Antibody Fv variants against adenosylcobinamide kinase

The target was adenosylcobinamide kinase from Eubacteriales.

Target sequence: MKFVTGGAWQGKKRWVLSAMEGIQSFADGRDSSYEEAESRQAVLAFHEYILRMVQEGREEDEIIGFTAGIIEKNPDVVIIMDEIGYGIVPQDAQERRYREAAGRTGQFLAARAEEVYRVVAGIGQRIK

Starting Fv, with the heavy chain (HC) and light chain (LC) each numbered sequentially: VH: QITLKESGPTLVKPTQTLTLTCSFSGFSLSTAGVAVGWIRQPPGKALEWLALIINEDLKHHTTSLKTRLTISKDTSKNQVVLTMTNMDPVDTATYYCARRDVDPDSEDQLKEIWGQGTTVTVSS VL: ELVLTQPPSVSAAPGQKVTISCSGSSSKVNLKLLSWYQQLPGTAPKLLIYDASKRQSGIPDRFSGSKSGTSATLGITGLQTGDEADYYCGTWLTDPPELVFGGGTELTVL

A model of the two together, with the target as the first chain:
């Protein structure tokens, strides 16, 4: 699988569609079902899936299990995710759980990916 | 209206260090997701990309000149600065700065604006 | 070594169509990220096309870009004498990020 990260609004979707072959179907973490994430060629806004699961009270191991399941069912999937957790530490406990879950899931994705890219200002950098 | 202007010496002697400044108008360098780069063009020759800065922790340089190039951002002066050490007559060129950003309202839109360039001659 | 190859020159009459090719020397060249630049005499380059086929805002639709296999093409229809310029292709590498330019193509409108 391939992992594409970078800050919000850095042109990650554009970059993926331009730089990678054969991407014709997407799931969007903002509003797509969890099942769609397992069957689409690319997953946009994966951090929003993580946010939804944290808000539902799921544990980090469940979130990692979901993530691992996507990769198992679709080894060629492209996962696109914002970098989460930089800046002032939130006082809200749920927000802190989200940042921690996003960080752990990002590390898991980076470890499992064959290729990792960071996109900033529309410029892609291979970091793995 | 966003504009960029290159400034610096027009004549440099061999072995000296060149310092070029790119100054911005109509835009703040503190805006996230903006890349500023430098490109040169020797007389009658092709464009050659030199370096790019997004922030102090994220910079890229052309591999062939990496050890000679330093790029930095001064947000208080709204400037990007390029230094190039050990200048040689082959470095005689017009030097351009350029700004690149992604439209925050559409991840599909890319915009790039160039300065007018400044000509640097390296001669004894 | 990564090289983008362009013809040194092309020419066509006013009102005609011209194409300018850009080909990569390696499979590492991603022509989907390729840009086209116009440099009018005595001026700075201007971005025309990015991502092989997308026009920058404000560029007339008589400028078009496409790719096929290992080659990218800039198309210009309805040629005007004001289109006389040098045209460059360029693409971003990712490891590390570098912008690589082609050698340029001089367009003459006869």
């Amino acid at each position: 699988m391939k992992f594409v990260t970078g800050g919000a609004w850095q042109g990650k979707k554009r970059w993926v569609l331009s730089a990678m072959e054969g991407i014709q179907s997407f799931a969007d973490g903002r509003d797509s079902s969890y099942e769609e994430a397992e069957s689409r060629q690319a997953v946009l806004a994966f951090h929003e899936y993580i946010l939804r699961m944290v808000q539902e009270g799921r544990e980090e191991d469940e979130i990692i299990g979901f993530t691992a399941g996507i990769i198992e069912k679709n080894p060629d999937v492209v996962i696109i995710m914002d970098e989460i957790g930089y800046g002032i530490v939130p006082q809200d406990a749920q927000e802190r759980r989200y940042r921690e879950a996003a960080g752990r899931t990002g590390q898991f994705l980076a470890a499992r990916a064959e290729e990792v890219y960071r996109v900033v200002a529309g410029i892609g950098q291979r970091i793995k | 209206q966003i504009t960029l202007k290159e400034s610096g010496p027009t004549l440099v002697k061999p072995t000296q260090t060149l310092t070029l400044t790119c100054s911005f108008s109509g835009f703040s360098l503190s805006t996230a997701g903006v890349a500023v780069g430098w490109i040169r063009q020797p007389p009658g020759k092709a464009l050659e990309w030199l370096a790019l800065i997004i922030n102090e922790d994220l910079k890229h340089h052309t591999t062939s000149l990496k050890t000679r190039l330093t790029i930095s951002k001064d947000t208080s002066k709204n400037q990007v600065v390029l230094t190039m050490t050990n200048m040689d007559p082959v470095d005689t060129a017009t030097y351009y700065c350029a700004r690149r950003d992604v439209d925050p309202d559409s991840e599909d839109q890319l915009k790039e604006i160039w300065g007018q360039g400044t000509t640097v001659t390296v001669s004894s | 070594e990564l090289v983008l190859t362009q013809p040194p020159s092309v020419s066509a009459a006013p009102g005609q169509k011209v194409t300018i090719s850009c080909s990569g020397s390696s499979s590492k060249v991603n022509l989907k990220l390729l840009s086209w630049y116009q440099q009018l005499p005595g001026t700075a380059p201007k971005l025309l096309i990015y991502d092989a086929s997308k026009r920058q805002s404000g560029i007339p639709d008589r400028f078009s870009g496409s790719k096929s296999g290992t080659s990218a093409t800039l198309g210009i229809t309805g040629l005007q004498t004001g289109d006389e310029a040098d045209y460059y292709c360029g693409t971003w590498l990712t490891d590390p990020p570098e912008l690589v330019f082609g050698g340029g193509t001089e367009l003459t409108v006869l």

All structures and changes in binding described here were predicted by a computational model, and none was measured.

Trial 1, LC L33I + LC D95S, was strongly disfavored by the calculation against the starting design, which remained the reference. LC Leu33 in CDR-L1 had rested against Ser18 and Ala19 of a target helix, and LC Asp95 in CDR-L3 against target Arg126. The variant could not be placed reliably. Isoleucine branches closer to the backbone and may have fitted the helix poorly, but losing a negative charge near an arginine could also have mattered.

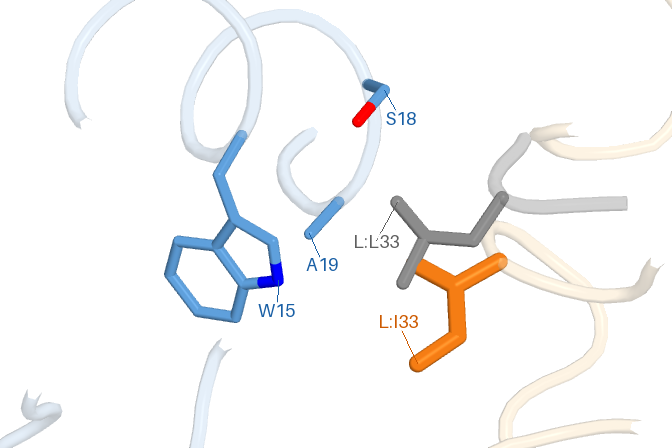
LC L33I, with the old side chain in gray, the new one in orange, and target Trp15, Ser18 and Ala19 in blue. Throughout, dashed lines are the polar contacts of just the one model drawn; a bond that most other predictions lack is treated as absent in the text.

Trial 2, HC H60F + HC P104K, gave a predicted gain and became the reference. HC His60 in CDR-H2 had only grazed target Gln125, as had HC Pro104 in CDR-H3 with target Trp9. Both replacements made fuller contact, presumably because a phenyl ring and a long lysine chain offered more surface. HC Arg100 also gained a hydrogen bond to the backbone of target Ala121, while LC Lys32 lost one to that of target Met20.

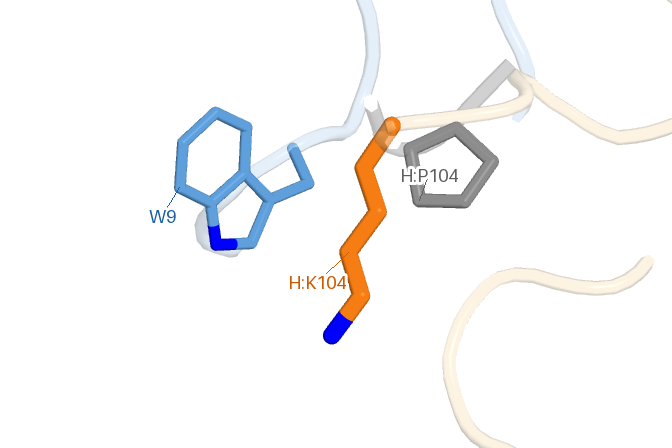
HC P104K beside target Trp9.

In trial 3, HC L58F + LC P97E made the Fv much less likely to bind, by the model. HC Leu58 in CDR-H2 had lain against target Val120, and LC Pro97 in CDR-L3 against target Gln125. No dependable complex emerged. The aromatic ring may have crowded the target's strands, or glutamate may have brought unwanted charge and flexibility to the loop.

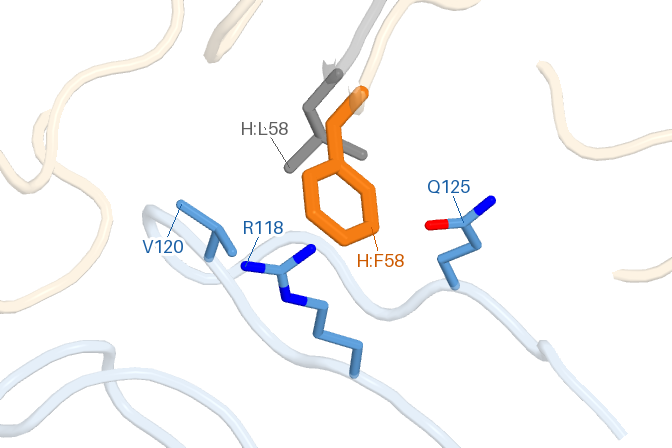
HC L58F laid onto the earlier design's pose, with target Arg118, Val120 and Gln125.

Trial 4 combined HC G33A + HC L110Q and was predicted to be very damaging. HC Gly33 in CDR-H1 had only brushed target Gln10, Val120 and Ala121, and HC Leu110 in CDR-H3 had just reached that same alanine. Such light contacts do not explain the loss, and the variant's placement was uncertain. Either residue may have supported the shape of its loop.

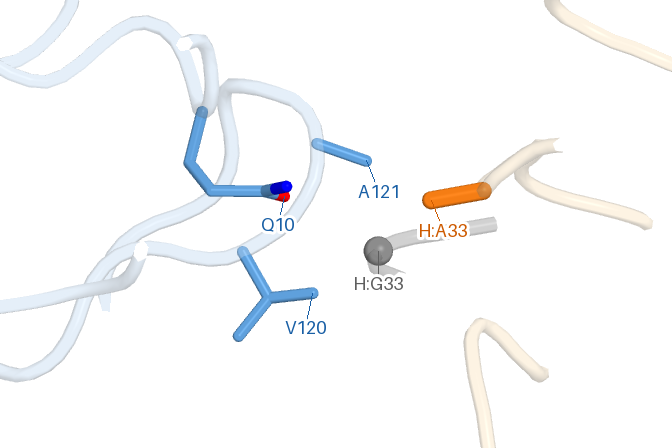
HC G33A near target Gln10, Val120 and Ala121.

Trial 5, HC L58T + LC K54N, was favored by the calculation, and both mutations were carried forward. The smaller HC Thr58 kept the contact with target Val120. In CDR-L2, LC Lys54 had skimmed target Arg14, whereas asparagine made no consistent contact. Removing a positive charge near that arginine may have helped, although the two mutations were not separated. HC Val102 lost its contact with target Gln10.

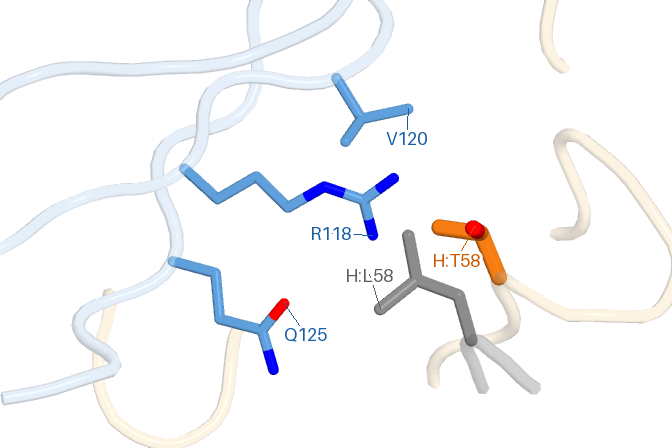
HC L58T with target Arg118, Val120 and Gln125.

Trial 6, LC W92V + LC T94W, brought a large predicted loss. In CDR-L3, LC Trp92 had covered target Ile123, while LC Thr94 had sat against target Gly124 and made a main-chain hydrogen bond with target Arg126. The model found no convincing arrangement for the variant. Valine probably gave up nonpolar coverage, and the new tryptophan may have obstructed the close approach of the two backbones.

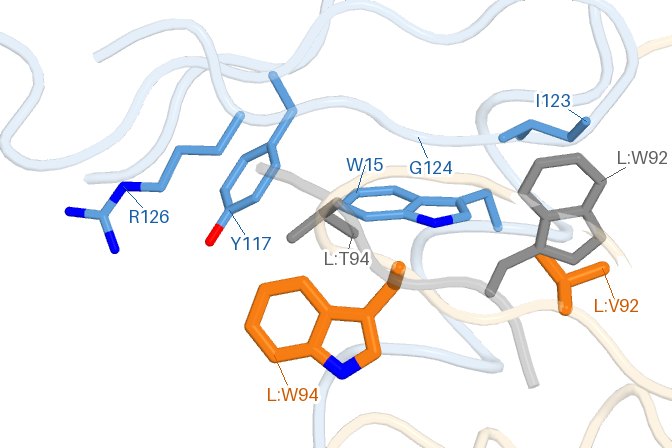
LC W92V + LC T94W with target Trp15, Tyr117, Ile123, Gly124 and Arg126.

With HC F60Y + LC P97E, trial 7 was heavily disfavored by the calculation. In the reference, HC Phe60 contacted target Gln125, and LC Pro97 contacted target Ile123 and Gln125. The new contacts could not be assigned with confidence. Both mutations added polarity at this patch. Glutamate at LC 97 had now appeared in two large losses, which made it a suspect without clearing the tyrosine.

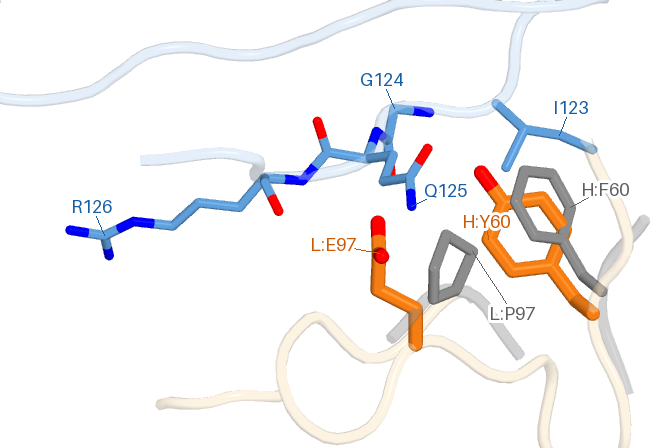
HC F60Y + LC P97E laid onto the earlier design's pose, with target Ile123, Gly124, Gln125 and Arg126.

Trial 8, LC T94V + LC P97V, was predicted to be tolerated, with no clear change, and the reference was kept. LC Val94 preserved the contact with target Gly124 and the main-chain bond to target Arg126, suggesting that threonine's hydroxyl was dispensable. LC Val97 still met target Gln125 but no longer Ile123. Elsewhere the changes ran both ways: HC Val102 gained target Gly11, for example, while HC Asp108 lost target Gly11 and Arg14.

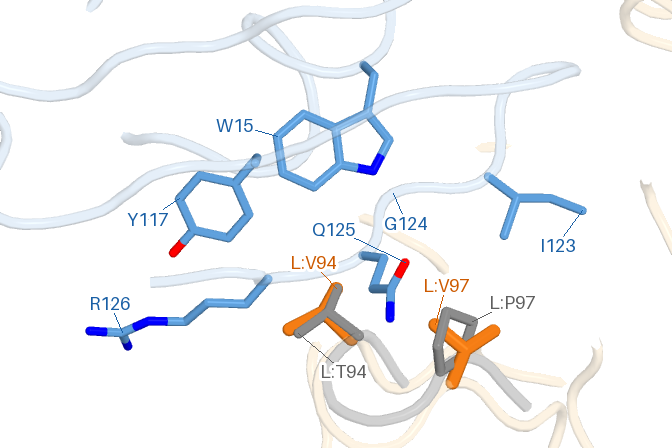
LC T94V + LC P97V with target Trp15, Tyr117 and Ile123 through Arg126.

Trial 9 introduced HC T58M + HC F60V, and the predicted loss was large. These CDR-H2 positions had contacted target Val120 and Gln125 respectively, and the variant had no trustworthy binding geometry. Methionine may have been too long for its space, or valine too short to replace the ring.

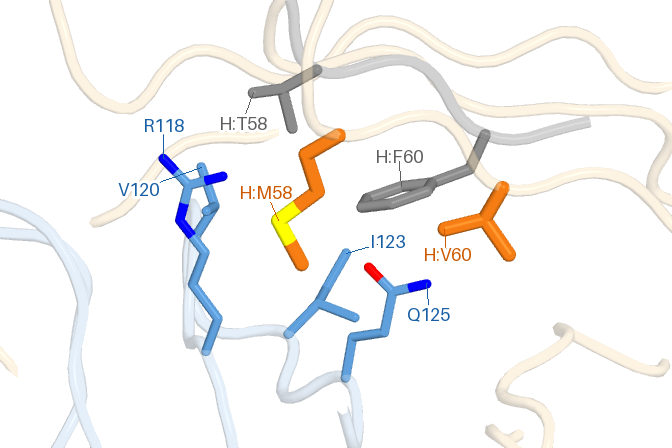
HC T58M + HC F60V with target Arg118, Val120, Ile123 and Gln125.

LC D51S + LC P97Y, in trial 10, left the Fv far less likely to bind, by the model. LC Asp51 in CDR-L2 had formed a salt bridge with target Arg14 and a hydrogen bond with target Ser18. Serine removed that charge, while tyrosine put a bulky ring where proline had fitted against target Ile123 and Gln125. Either could have contributed, and the modelled complex was too uncertain to distinguish them.

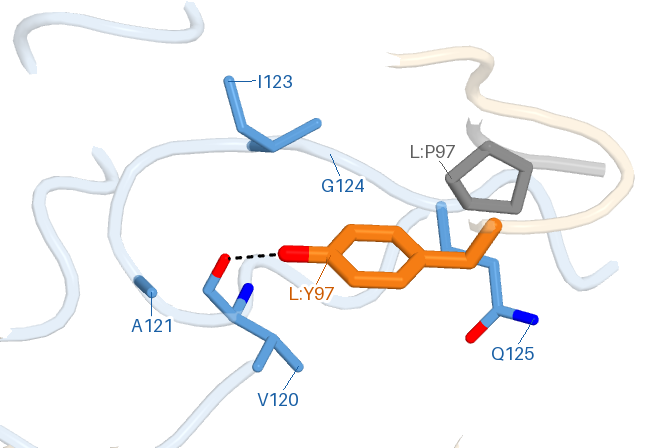
LC P97Y with target Val120, Ala121, Ile123, Gly124 and Gln125.

Trial 11, HC G33D + LC P97K, was predicted to be severely damaging. HC Gly33 had been at the fringe of target Trp9, Gln10 and Ala121, and LC Pro97 against target Ile123 and Gln125. The model did not settle on a placement. Both sites received a larger, charged residue, which may have been costly to accommodate away from water.

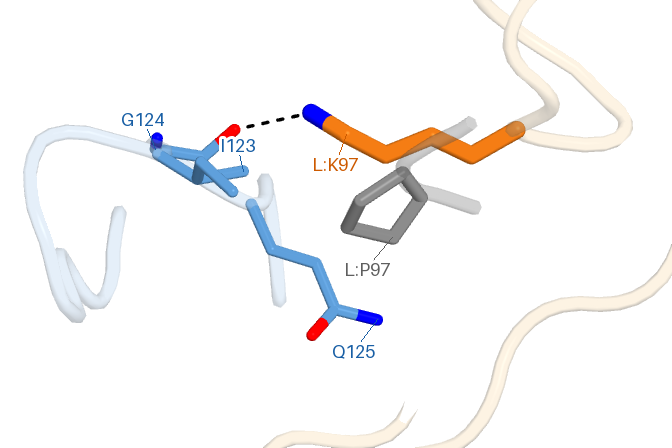
LC P97K beside target Ile123, Gly124 and Gln125.

Trial 12 reversed two charges with HC D108K + LC D51K, and the calculation strongly disfavored it. HC Asp108 in CDR-H3 had contacted target Gly11 and Arg14, with a backbone hydrogen bond to the latter, and LC Asp51 had paired with the same arginine. No reliable structure resulted, but repulsion was a plausible cause, since the lysines added positive charge around target Arg14.

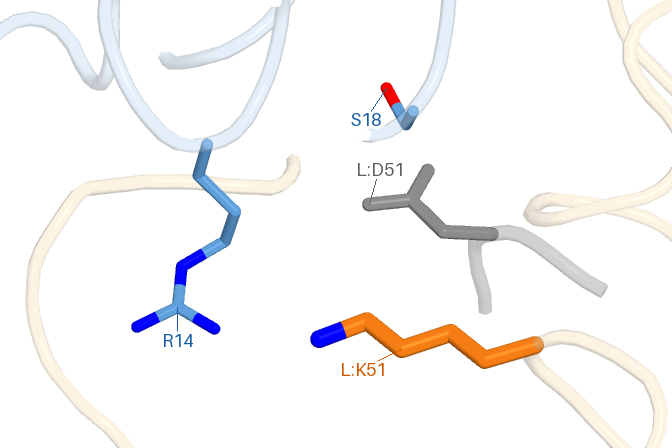
LC D51K beside target Arg14 and Ser18.

In trial 13, LC L33S + LC P97T produced a steep predicted loss. LC Ser33 only grazed target Ser18, where leucine had covered both Ser18 and Ala19. LC Thr97 made only glancing contact with target Ile123, Gly124 and Gln125, and LC Asp51 lost its hydrogen bond to target Ser18. The small polar replacements appeared to loosen the fit against helix and strand together.

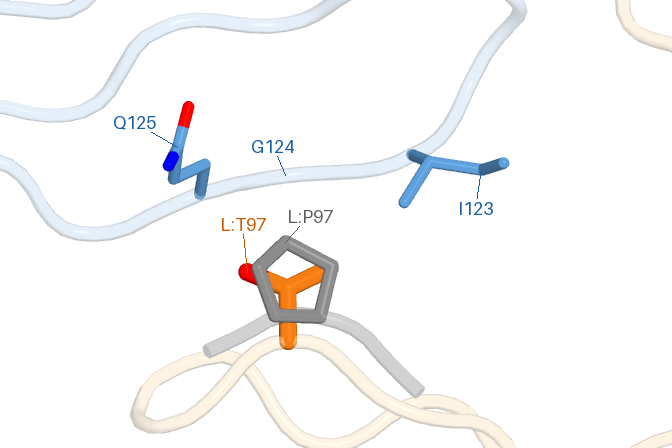
LC P97T beside target Ile123, Gly124 and Gln125.

Trial 14, HC F60T alone, was predicted to be highly damaging. Phenylalanine had leaned on target Gln125, but threonine made no lasting contact. HC Thr58 also lost target Val120, and HC Arg100 lost its bond to the backbone of target Ala121. New contacts from HC Val102 to target Trp9, Gln10 and Gly11 did not compensate. The ring probably helped to seat the surrounding interface as well as supplying its own contact.

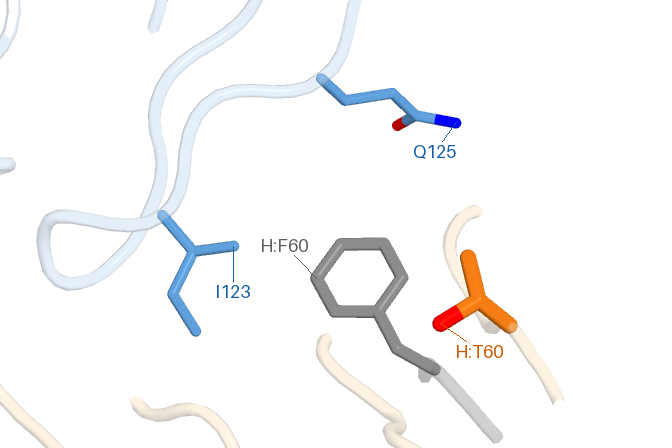
HC F60T with target Ile123 and Gln125.

Trial 15, HC I54A alone, gave a large predicted gain and became the reference. HC Ile54 in CDR-H2 had pressed against target Val120, which alanine scarcely reached, and HC Thr58 gained a hydrogen bond to target Arg118. The branched side chain had probably been too bulky, so trimming it may have let the loop settle against the target. A visible hydrophobic contact is therefore not always a helpful one.

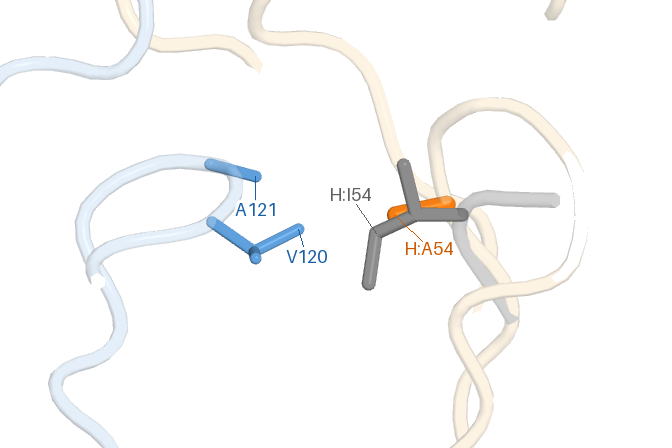
HC I54A with target Val120 and Ala121.

With HC K104W + LC D51S, the Fv of trial 16 was less likely to bind, by the model. HC Trp104 contacted target Trp9, as lysine had. LC Ser51 kept a hydrogen bond to target Ser18 but gave up the packing there and the salt bridge to target Arg14. That thinner contact with the helix may explain the loss, though the tryptophan could share responsibility. The loss came even as HC Ala32 reached target Trp9 and HC Arg100 no longer lay close to the like charge of target Arg14.

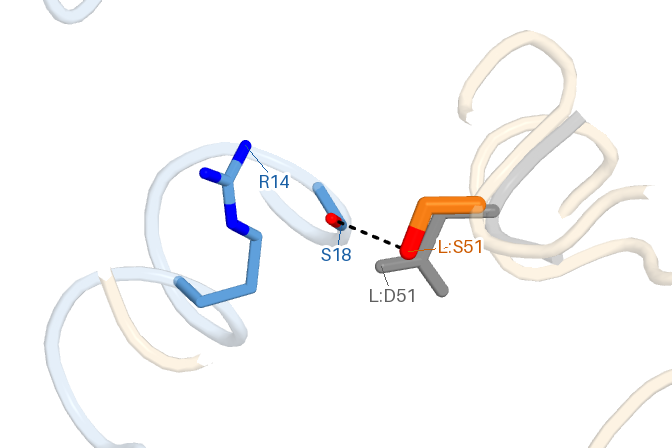
LC D51S beside target Arg14 and Ser18.

Trial 17, HC E56D + LC D51Y, was predicted to be advantageous and was kept. HC Glu56 in CDR-H2 had made no stable contact, whereas the shorter aspartate formed a salt bridge with target Arg118. LC Tyr51 lost the salt bridge to target Arg14 but lay against target Arg14, Trp15 and Ser18 and hydrogen-bonded to the backbone of target Gly122. Its ring may have replaced the charge pairing in a way serine could not, although neither mutation was tested alone. HC Phe60 also gained contact with target Val120.

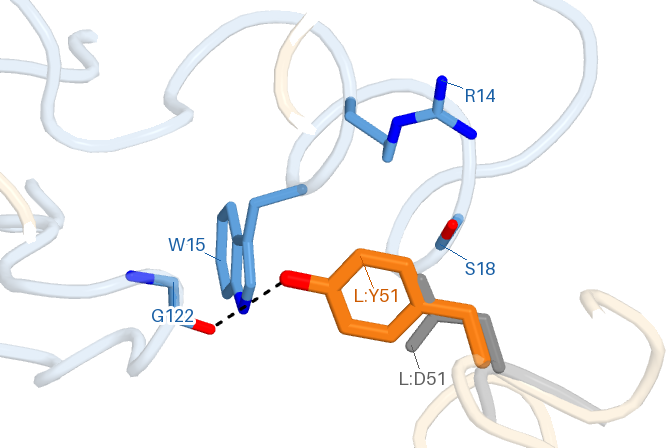
LC D51Y with target Arg14, Trp15, Ser18 and Gly122.

The trial 17 design ranked best overall and was much more likely to bind than the start, by the model. It carried HC I54A + HC E56D + HC L58T + HC H60F + HC P104K + LC D51Y + LC K54N.

Final Fv: VH: QITLKESGPTLVKPTQTLTLTCSFSGFSLSTAGVAVGWIRQPPGKALEWLALIANDDTKFHTTSLKTRLTISKDTSKNQVVLTMTNMDPVDTATYYCARRDVDKDSEDQLKEIWGQGTTVTVSS VL: ELVLTQPPSVSAAPGQKVTISCSGSSSKVNLKLLSWYQQLPGTAPKLLIYYASNRQSGIPDRFSGSKSGTSATLGITGLQTGDEADYYCGTWLTDPPELVFGGGTELTVL

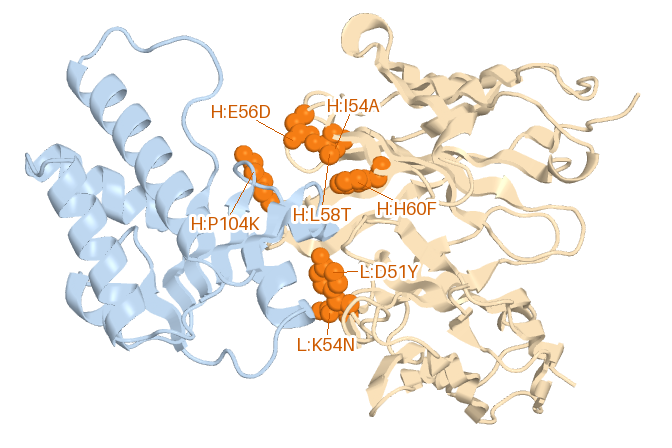
The whole final complex, with the target in pale blue, the binder in pale orange and side chains that differ from the start as orange spheres.

The predictions favored close, uncrowded coverage of the target from Arg118 to Arg126. The clearest evidence, from single mutations, was for a small side chain at HC 54 beside target Val120, and for phenylalanine over threonine at HC 60 beside target Gln125. The short, polar HC Asp56 and HC Thr58 engaged target Arg118, while HC Leu52, HC Arg100 and LC Trp92 gathered around target Ile123. Compact residues suited CDR-L3: threonine or valine at LC 94, keeping the main-chain bond to target Arg126, and proline or valine at LC 97.

At the target helix and the loop before it, the favored design offered LC Leu33 to target Ala19, LC Tyr51 to target Arg14, Trp15 and Ser18, a neutral LC Asn54 to target Arg14, and the long HC Lys104 to target Trp9. The predictions argued against added positive charge near target Arg14, charged, polar or bulky residues at LC 97, phenylalanine or methionine at HC 58, and replacing HC Gly33, LC Leu33 or LC Trp92. These cautions all came from paired mutations, so each is less certain than the preferences at HC 54 and HC 60.